The starting design is a 74-residue helical minibinder: MKKRFSDLFERIYGFVLSVLEEYGEVIPPKYKKIFRKLLDDGLSEEEIKKILKELKEEMFEIAQLFSEAKRARR

Its target is a DUF3805 domain-containing protein from Gammaproteobacteria: MQMLETDWWTIELPPEWEAEQDDEVVVIEDEDGVSCIEISSLVREDGVVSDADLAGFSLDLREEGHTSRPVSVGAWRGELFVHDDAEHHWREWFLRQGGHFVYIAYHCLLEHKHMDDAAVDEILATLEPRNAA

Computed backbone of the complex, before any changes:
Amino acid sequence: MQMLETDWWTIELPPEWEAEQDDEVVVIEDEDGVSCIEISSLVREDGVVSDADLAGFSLDLREEGHTSRPVSVGAWRGELFVHDDAEHHWREWFLRQGGHFVYIAYHCLLEHKHMDDAAVDEILATLEPRNAA
Amino acid sequence: MKKRFSDLFERIYGFVLSVLEEYGEVIPPKYKKIFRKLLDDGLSEEEIKKILKELKEEMFEIAQLFSEAKRARR
């Protein structure tokens, strides 16, 4: 396991998963190219992230007819949408912890659906907010 | 990869479309102007990314305004 640290959160990655960080997001992929995880975050300066905030952020998914289920992922609480399009299987999380919001998008080709679910869940369970600010 | 924007930016773009379609009449002019600019046909990918980055910085305020507008619409 290797720890990846950003200004906003930390995550632990197994050796076969690699991350690329740019200005906007962190993209995490397994070495075989089966699975892709994208993590983005926002910090609310003067309050907590609310369920209403998450509902607003996920409006387009709900307008498309997708439904969510409530989830807990490590220290985080929020909503998970699971859906397929013509090419990919998607798992999208809208999560909060205190003043932190994270959006996580997982995708793989439809033919690889569920192959890496346990590994992805294990990785995301290590996601922790940085409260040093 | 073939994706045009980050997955977060695609969600922001979808959010803007949904808000304009459903709540266009109640959006403050500041955000309505930004949203309409985003949907302008002549924009390059770089111009679109720039607008999406601006909207990302205001996401919490926009979400709050949407929640208030939803309650008022009842």
């Amino acid at each position: 396991m290797q720890m990846l640290e950003t200004d906003w959160w930390t995550i632990e990655l197994p050796p076969e998963w690699e991350a690329e960080q740019d200005d906007e997001v962190v993209v995490i992929e397994d070495e075989d190219g089966v699975s892709c995880i994208e993590i983005s975050s926002l910090v609310r300066e003067d309050g907590v992230v609310s369920d209403a905030d998450l509902a607003g952020f996920s409006l387009d998914l709900r307008e498309e007819g997708h439904t969510s289920r409530p989830v807990s992922v490590g220290a985080w609480r929020g909503e998970l949408f699971v859906h397929d399009d013509a090419e990919h299987h998607w798992r999208e999380w809208f999560l909060r912890q205190g003043g932190h919001f994270v959006y996580i998008a997982y995708h793989c080709l439809l033919e690889h659906k569920h192959m890496d679910d346990a590994a992805v869940d294990e990785i995301l369970a290590t996601l922790e907010p940085r409260n040093a600010a | 990869m073939k994706k045009r924007f980050s997955d977060l930016f695609e969600r922001i773009y979808g959010f803007v479309l949904s808000v304009l379609e459903e709540y266009g009449e109640v959006i403050p002019p500041k955000y309505k102007k930004i949203f309409r600019k985003l949907l302008d046909d002549g924009l390059s990918e770089e111009e679109i990314k720039k607008i999406l980055k601006e909207l990302k910085e205001e996401m919490f305020e926009i979400a709050q305004l949407f929640s208030e507008a939803k309650r008022a619409r009842r």

Every structure and binding outcome here comes from computation, not experiment.

The binder rests on the target through its first and third helices. From the first, Asp7 and Leu8 lie against the target's strands near Glu38 and Tyr103, while Arg11 forms salt bridges with target Asp60 and Glu92. Binder Phe15 and Phe66 flank Leu59 on a target helix, and binder Phe60 sits between that helix and target Leu42.

## Step 1: Positions 7, 11 and 22

Suppose the substitutions D7P/R11H/E22K are introduced. What happens to predicted binding?

Prediction: It probably weakens. The variant has no reliable pose. Binder Asp7 makes a backbone hydrogen bond to target Glu38, which proline, lacking an amide hydrogen, might disrupt. Arg11's salt bridges are also at stake, as is Glu22's proximity to target Glu63, so no single substitution can be blamed.

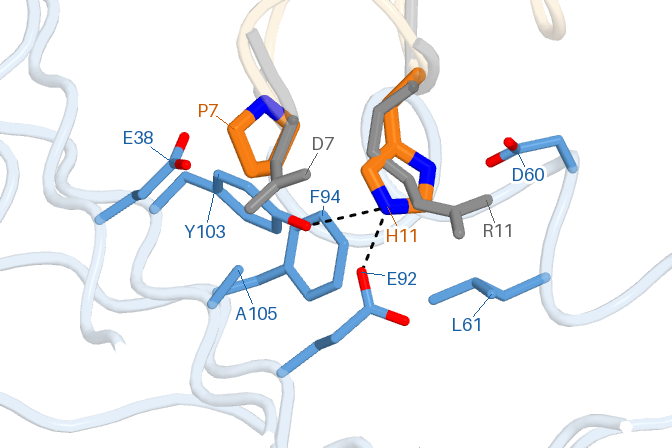
R11H and D7P near target Glu38, Asp60 and Glu92, with old side chains gray, new ones orange and target residues blue. Here and below, any dashes link polar atoms that lie close in one sampled model; the text goes by what most predictions agree on, which may be fewer bonds.

## Step 2: Position 6

Is predicted binding worse or better with S6T?

Prediction: Worse. Binder Ser6, in a loop, only grazes target Val25 and Glu38. Such light contact does not explain why the variant's placement becomes uncertain.

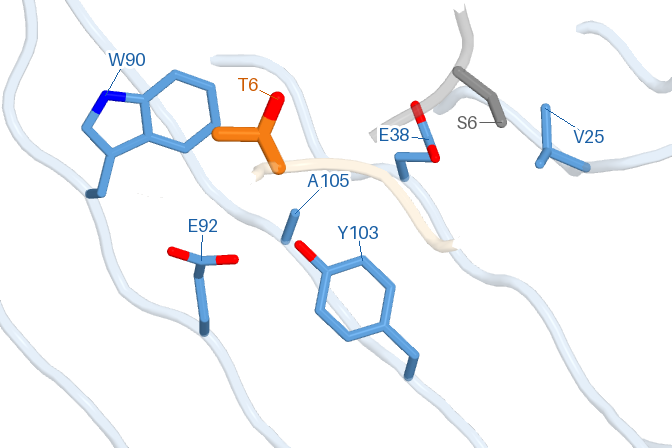
S6T laid onto the earlier pose, near target Val25 and Glu38.

## Step 3: Position 60

Is it true that F60I would leave predicted binding unaffected?

Prediction: No, it would drop sharply, with no dependable pose. Binder Phe60 nestles among target Leu42, Arg44, Val49, Asp53, Phe57 and Phe101. The shorter, branched isoleucine probably cannot fill this largely hydrophobic pocket.

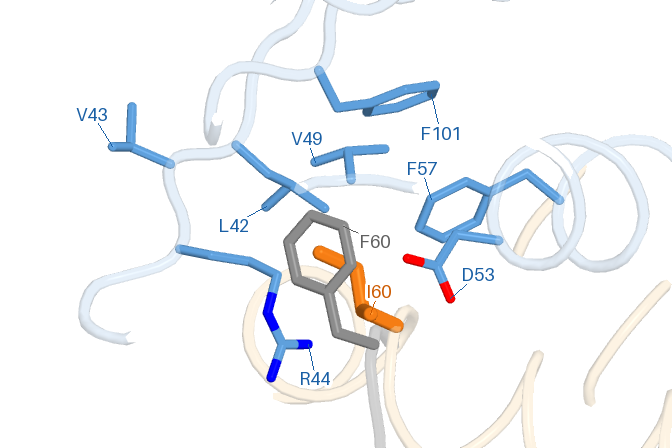
F60I among target Leu42, Val49, Phe57 and Phe101.

## Step 4: Position 53

Is K53F expected to bind more strongly or weakly than the running best?

Prediction: More weakly, and its pose is uncertain. Lys53, on the binder's third helix, pairs with target Glu24. Phenylalanine cannot form that salt bridge and may be ill suited to an acidic neighbor.

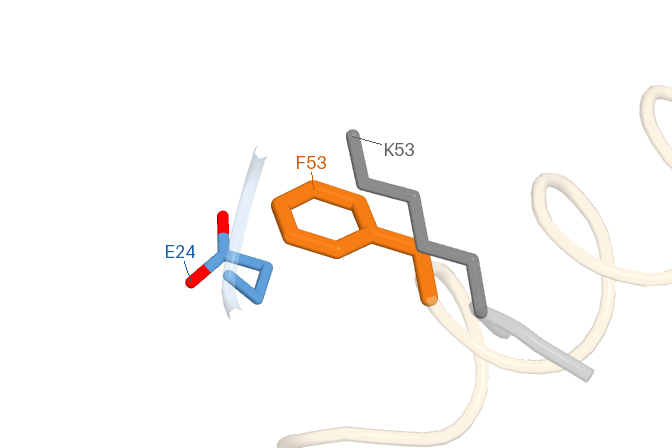
K53F beside target Glu24.

## Step 5: Position 9

Would F9E be predicted to bind better or worse than the running best?

Prediction: Better, and it becomes the running best. Binder Phe9 leans on target Glu24, whereas Glu9 finds no steady partner. Salt bridges from binder Lys3 to target Glu38 and binder Lys53 to target Glu24 also disappear, so the contacts leave the gain unexplained.

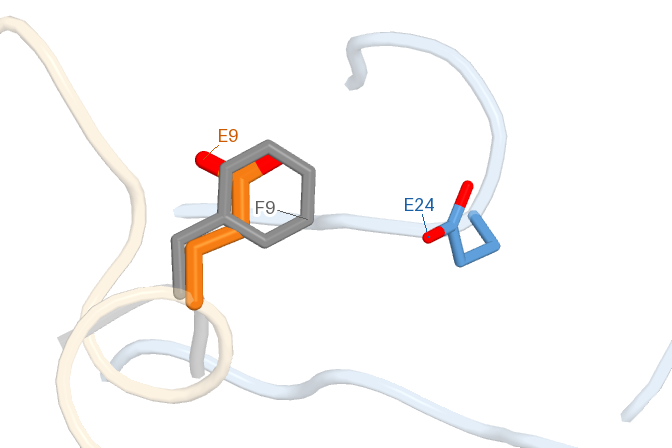
F9E beside target Glu24.

## Step 6: Position 35

Suppose F35I is introduced. How does predicted binding respond?

Prediction: It likely weakens greatly, leaving no trustworthy pose. Phe35, on the binder's second helix, has no lasting target contact. Its ring may instead support the binder's own fold.

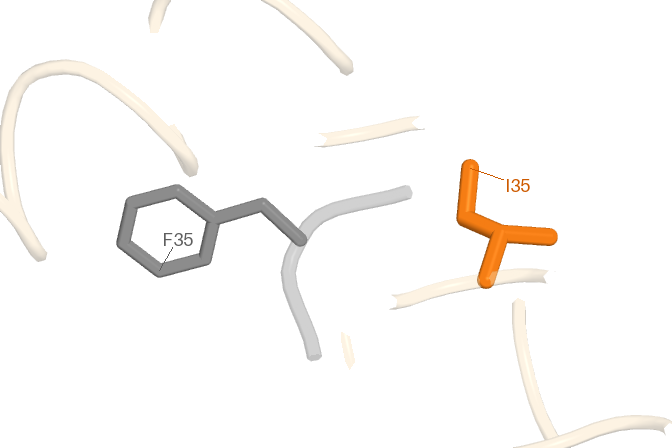
F35I laid onto the earlier pose, with no target residue close enough to draw.

## Step 7: Positions 5, 7 and 11

Is modelled binding worse or better with F5M/D7K/R11H?

Prediction: Much better, and all three carry forward. Binder Lys7 keeps the backbone bond and packing of Asp7 while removing a negative charge beside target Glu38. His11 trades arginine's salt bridges for hydrogen bonds to target Asp60, Glu92 and Tyr103. Met5, like Phe5, has no steady contact, while binder Leu8 and Ile12 now reach target Phe57. Charge relief and a snug histidine plausibly help, though neither is isolated.

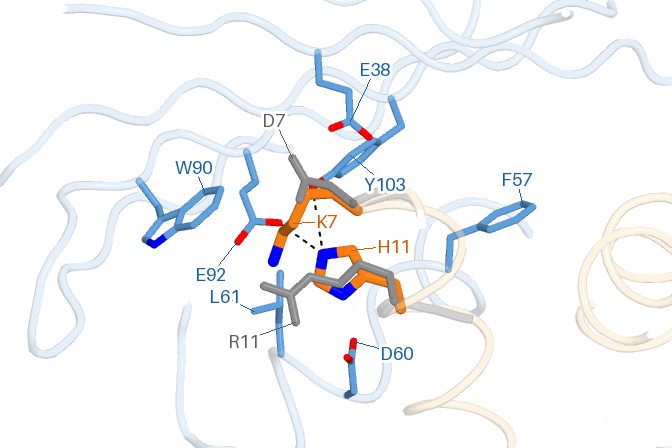
R11H and D7K near target Glu38, Asp60, Glu92 and Tyr103.

## Step 8: Position 6

Is it true that S6T would leave predicted binding unaffected on this background?

Prediction: Yes, essentially, so Ser6 stays. Both side chains rest on target Val25. The contrast with step 2 suggests that the effect depends on the surrounding design.

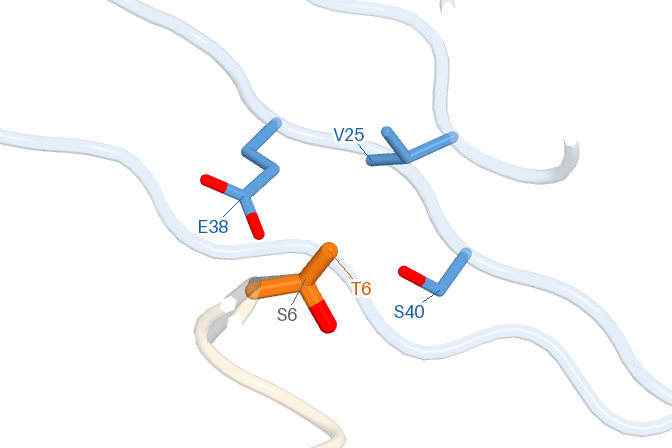
S6T near target Val25, Glu38 and Ser40.

## Step 9: Positions 1, 7 and 10

Is M1N/K7I/E10N a stronger or weaker predicted binder than the running best?

Prediction: About on par, and it is not kept. Binder Asn1 loses methionine's contact with target Asp22, and position 10 still just brushes target Asp60. Ile7 reproduces lysine's backbone bond and packing, suggesting that a positive charge is optional there.

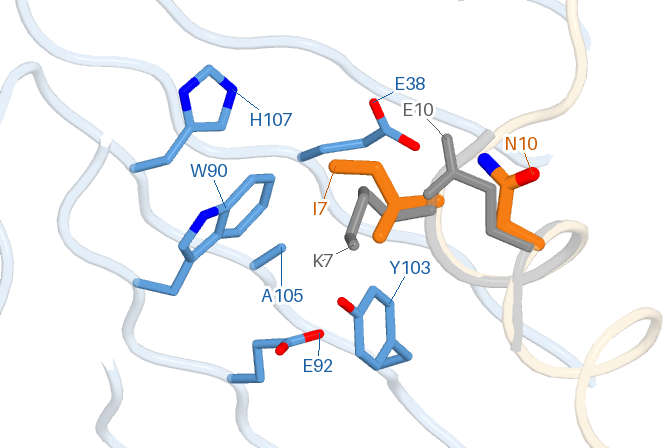
K7I and E10N near target Glu38, Trp90 and Tyr103.

## Step 10: Positions 7, 12 and 60

Would K7P/I12V/F60Y be expected to bind better or worse than the running best?

Prediction: Far worse, with no settled pose. Proline again threatens the backbone bond to target Glu38, valine shortens a side chain touching target Phe57, and tyrosine adds a hydroxyl in binder Phe60's pocket. Any of these could contribute.

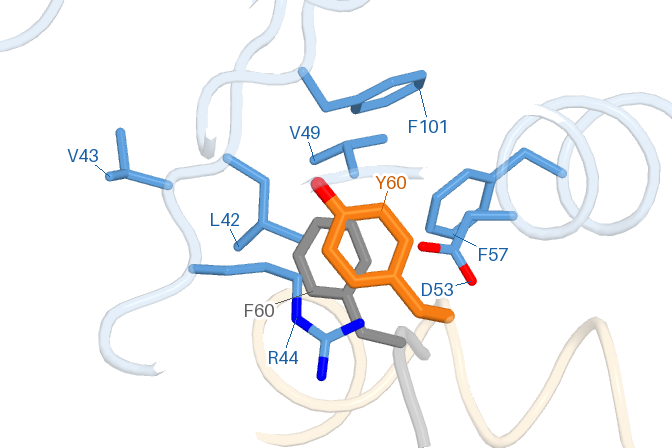
F60Y among target Leu42, Val49, Phe57 and Phe101.

## Step 11: Position 66

Suppose F66Y is introduced. What happens to modelled binding?

Prediction: Probably little change, so Phe66 stays. Either ring lies against target Leu59, apparently leaving room for the hydroxyl.

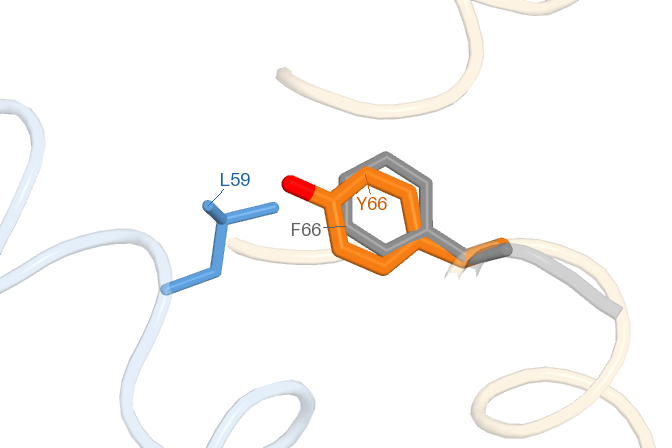
F66Y beside target Leu59.

## Step 12: Position 11

Is predicted binding worse or better with H11D?

Prediction: Much worse, and the pose becomes unreliable. Binder His11 hydrogen-bonds to target Asp60, Glu92 and Tyr103 and packs against Leu61 and Phe94. Aspartate probably repels the two acids, which both arginine and histidine can partner.

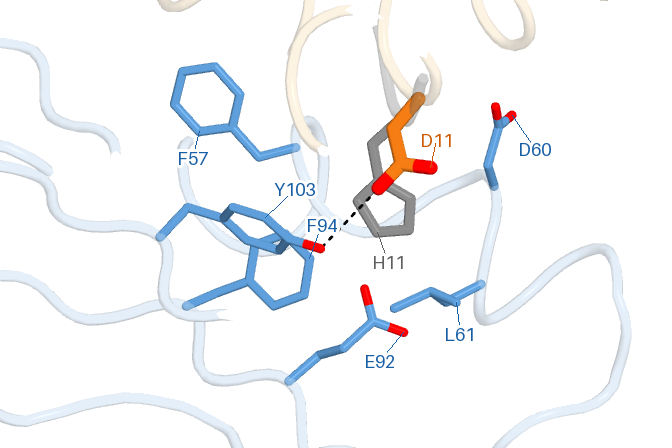
H11D near target Asp60, Glu92 and Tyr103.

## Step 13: Positions 8, 12 and 18

Is it true that L8I/I12F/S18E would leave predicted binding unaffected?

Prediction: Yes, essentially, and the running best stands. Binder Ile8 loses leucine's contact with target Phe57, while Phe12 keeps its own and adds target Phe101. Binder Glu18 still touches target Leu59 but brings a like charge near Glu63. Gains and losses may cancel.

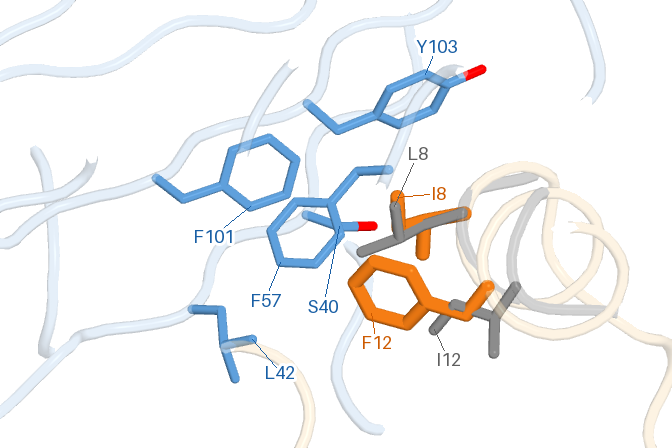
L8I and I12F near target Phe57, Phe101 and Tyr103.

## Step 14: Position 8

Is L8F a stronger or weaker predicted binder than the running best?

Prediction: Neither, so Leu8 remains. The ring keeps contacts with target Ser40, Phe101 and Tyr103 and swaps Phe57 for Leu42, while binder Ile12 slips off target Phe57. The extra bulk seems only to redistribute the packing.

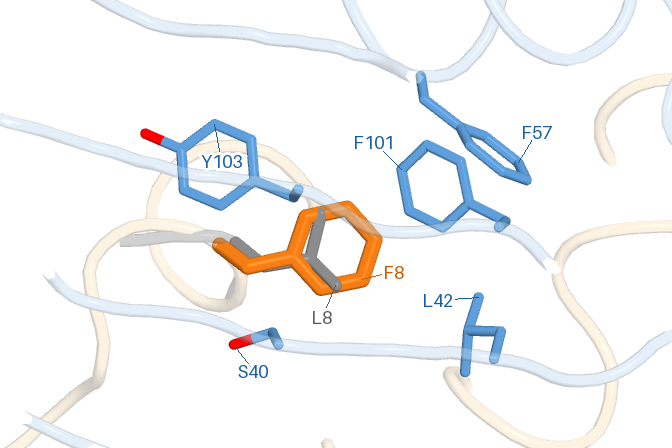
L8F near target Ser40, Leu42, Phe57 and Phe101.

## Step 15: Position 63

Would A63I be predicted to bind better or worse than the running best?

Prediction: Better, and it carries forward. In the running best, Ala63 on the binder's third helix scarcely reaches the target helix. Isoleucine packs against target Asp53, Gly56 and Phe57, probably filling space left open beside the glycine.

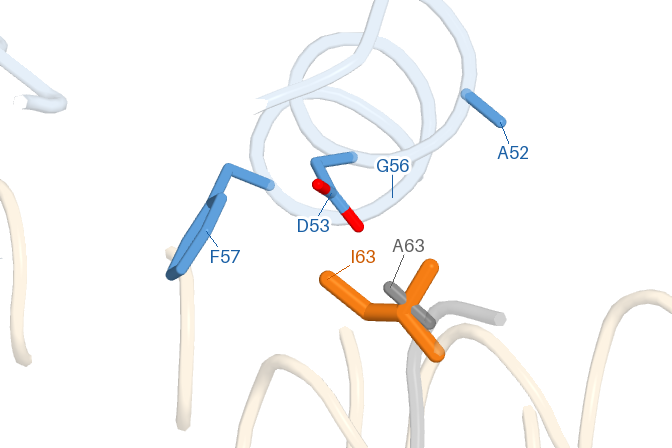
A63I beside target Ala52, Asp53, Gly56 and Phe57.

## Step 16: Position 22

Suppose E22K is introduced. How does predicted binding change?

Prediction: Probably very little, so Glu22 stays. Lysine turns a like-charge pairing with target Glu63 into a salt bridge, but binder Ser18 loses its hydrogen bond to that glutamate, perhaps offsetting the benefit.

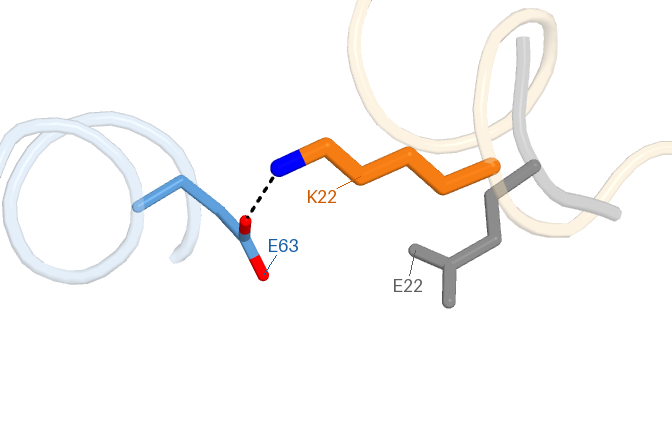
E22K beside target Glu63.

## Step 17: Positions 8, 12 and 66

Is modelled binding worse or better with L8Y/I12Y/F66M?

Prediction: Far worse. Binder Tyr8 gains a backbone bond to target Glu38 but loses Leu42, Tyr12 leaves target Phe57, and Met66 keeps target Leu59. Since phenylalanine is tolerated at 8 and 12 in other variants, the hydroxyls may suit this hydrophobic patch poorly, though no substitution is isolated.

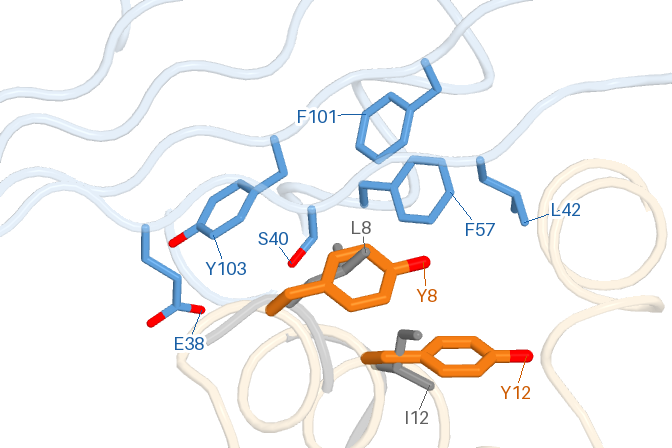
L8Y and I12Y near target Glu38, Leu42, Phe57 and Phe101.

## Step 18: Position 67

Is it true that S67N would leave predicted binding unaffected?

Prediction: Yes, essentially, and it is not kept. Binder Ser67 has no steady contact, and asparagine merely skims target Ala52.

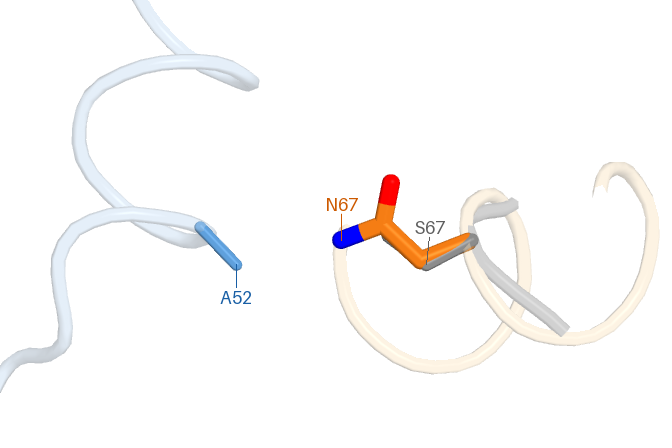
S67N near target Ala52.

## What this target wants

The overall best carries F5M/D7K/F9E/R11H/A63I and is predicted to bind far better than the start, with a confidently modelled interface: MKKRMSKLEEHIYGFVLSVLEEYGEVIPPKYKKIFRKLLDDGLSEEEIKKILKELKEEMFEIIQLFSEAKRARR

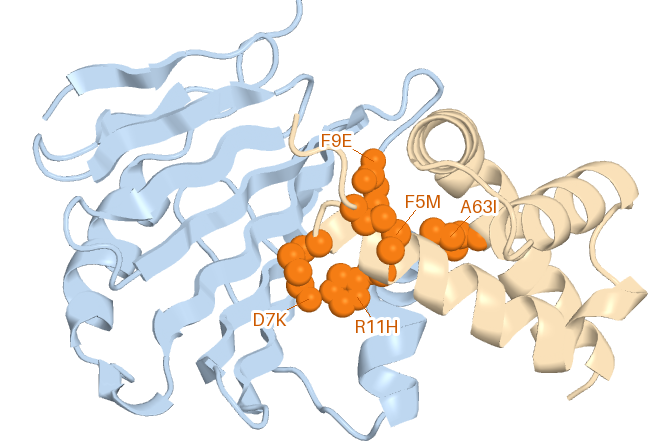
The final complex, with the target pale blue, the binder pale orange and changed side chains as orange spheres.

The predictions favor hydrophobic packing around target Phe57: phenylalanine at binder position 60, isoleucine at 63, and nonpolar side chains at 8 and 12. Binder Phe15 and an aromatic ring at 66 cover target Leu59, although position 15 is never varied.

At the target's acidic sites, they favor histidine at binder position 11, between Asp60 and Glu92, and lysine or isoleucine at 7, with its backbone bonded to Glu38. Both preferences emerge from combined substitutions. Glutamate is preferred to phenylalanine at binder position 9, for unclear reasons.

The predictions argue against aspartate at binder position 11, isoleucine at 35 or 60, and phenylalanine at 53. Proline at 7 and tyrosine at 8, 12 or 60 are also suspect, though seen only in combinations.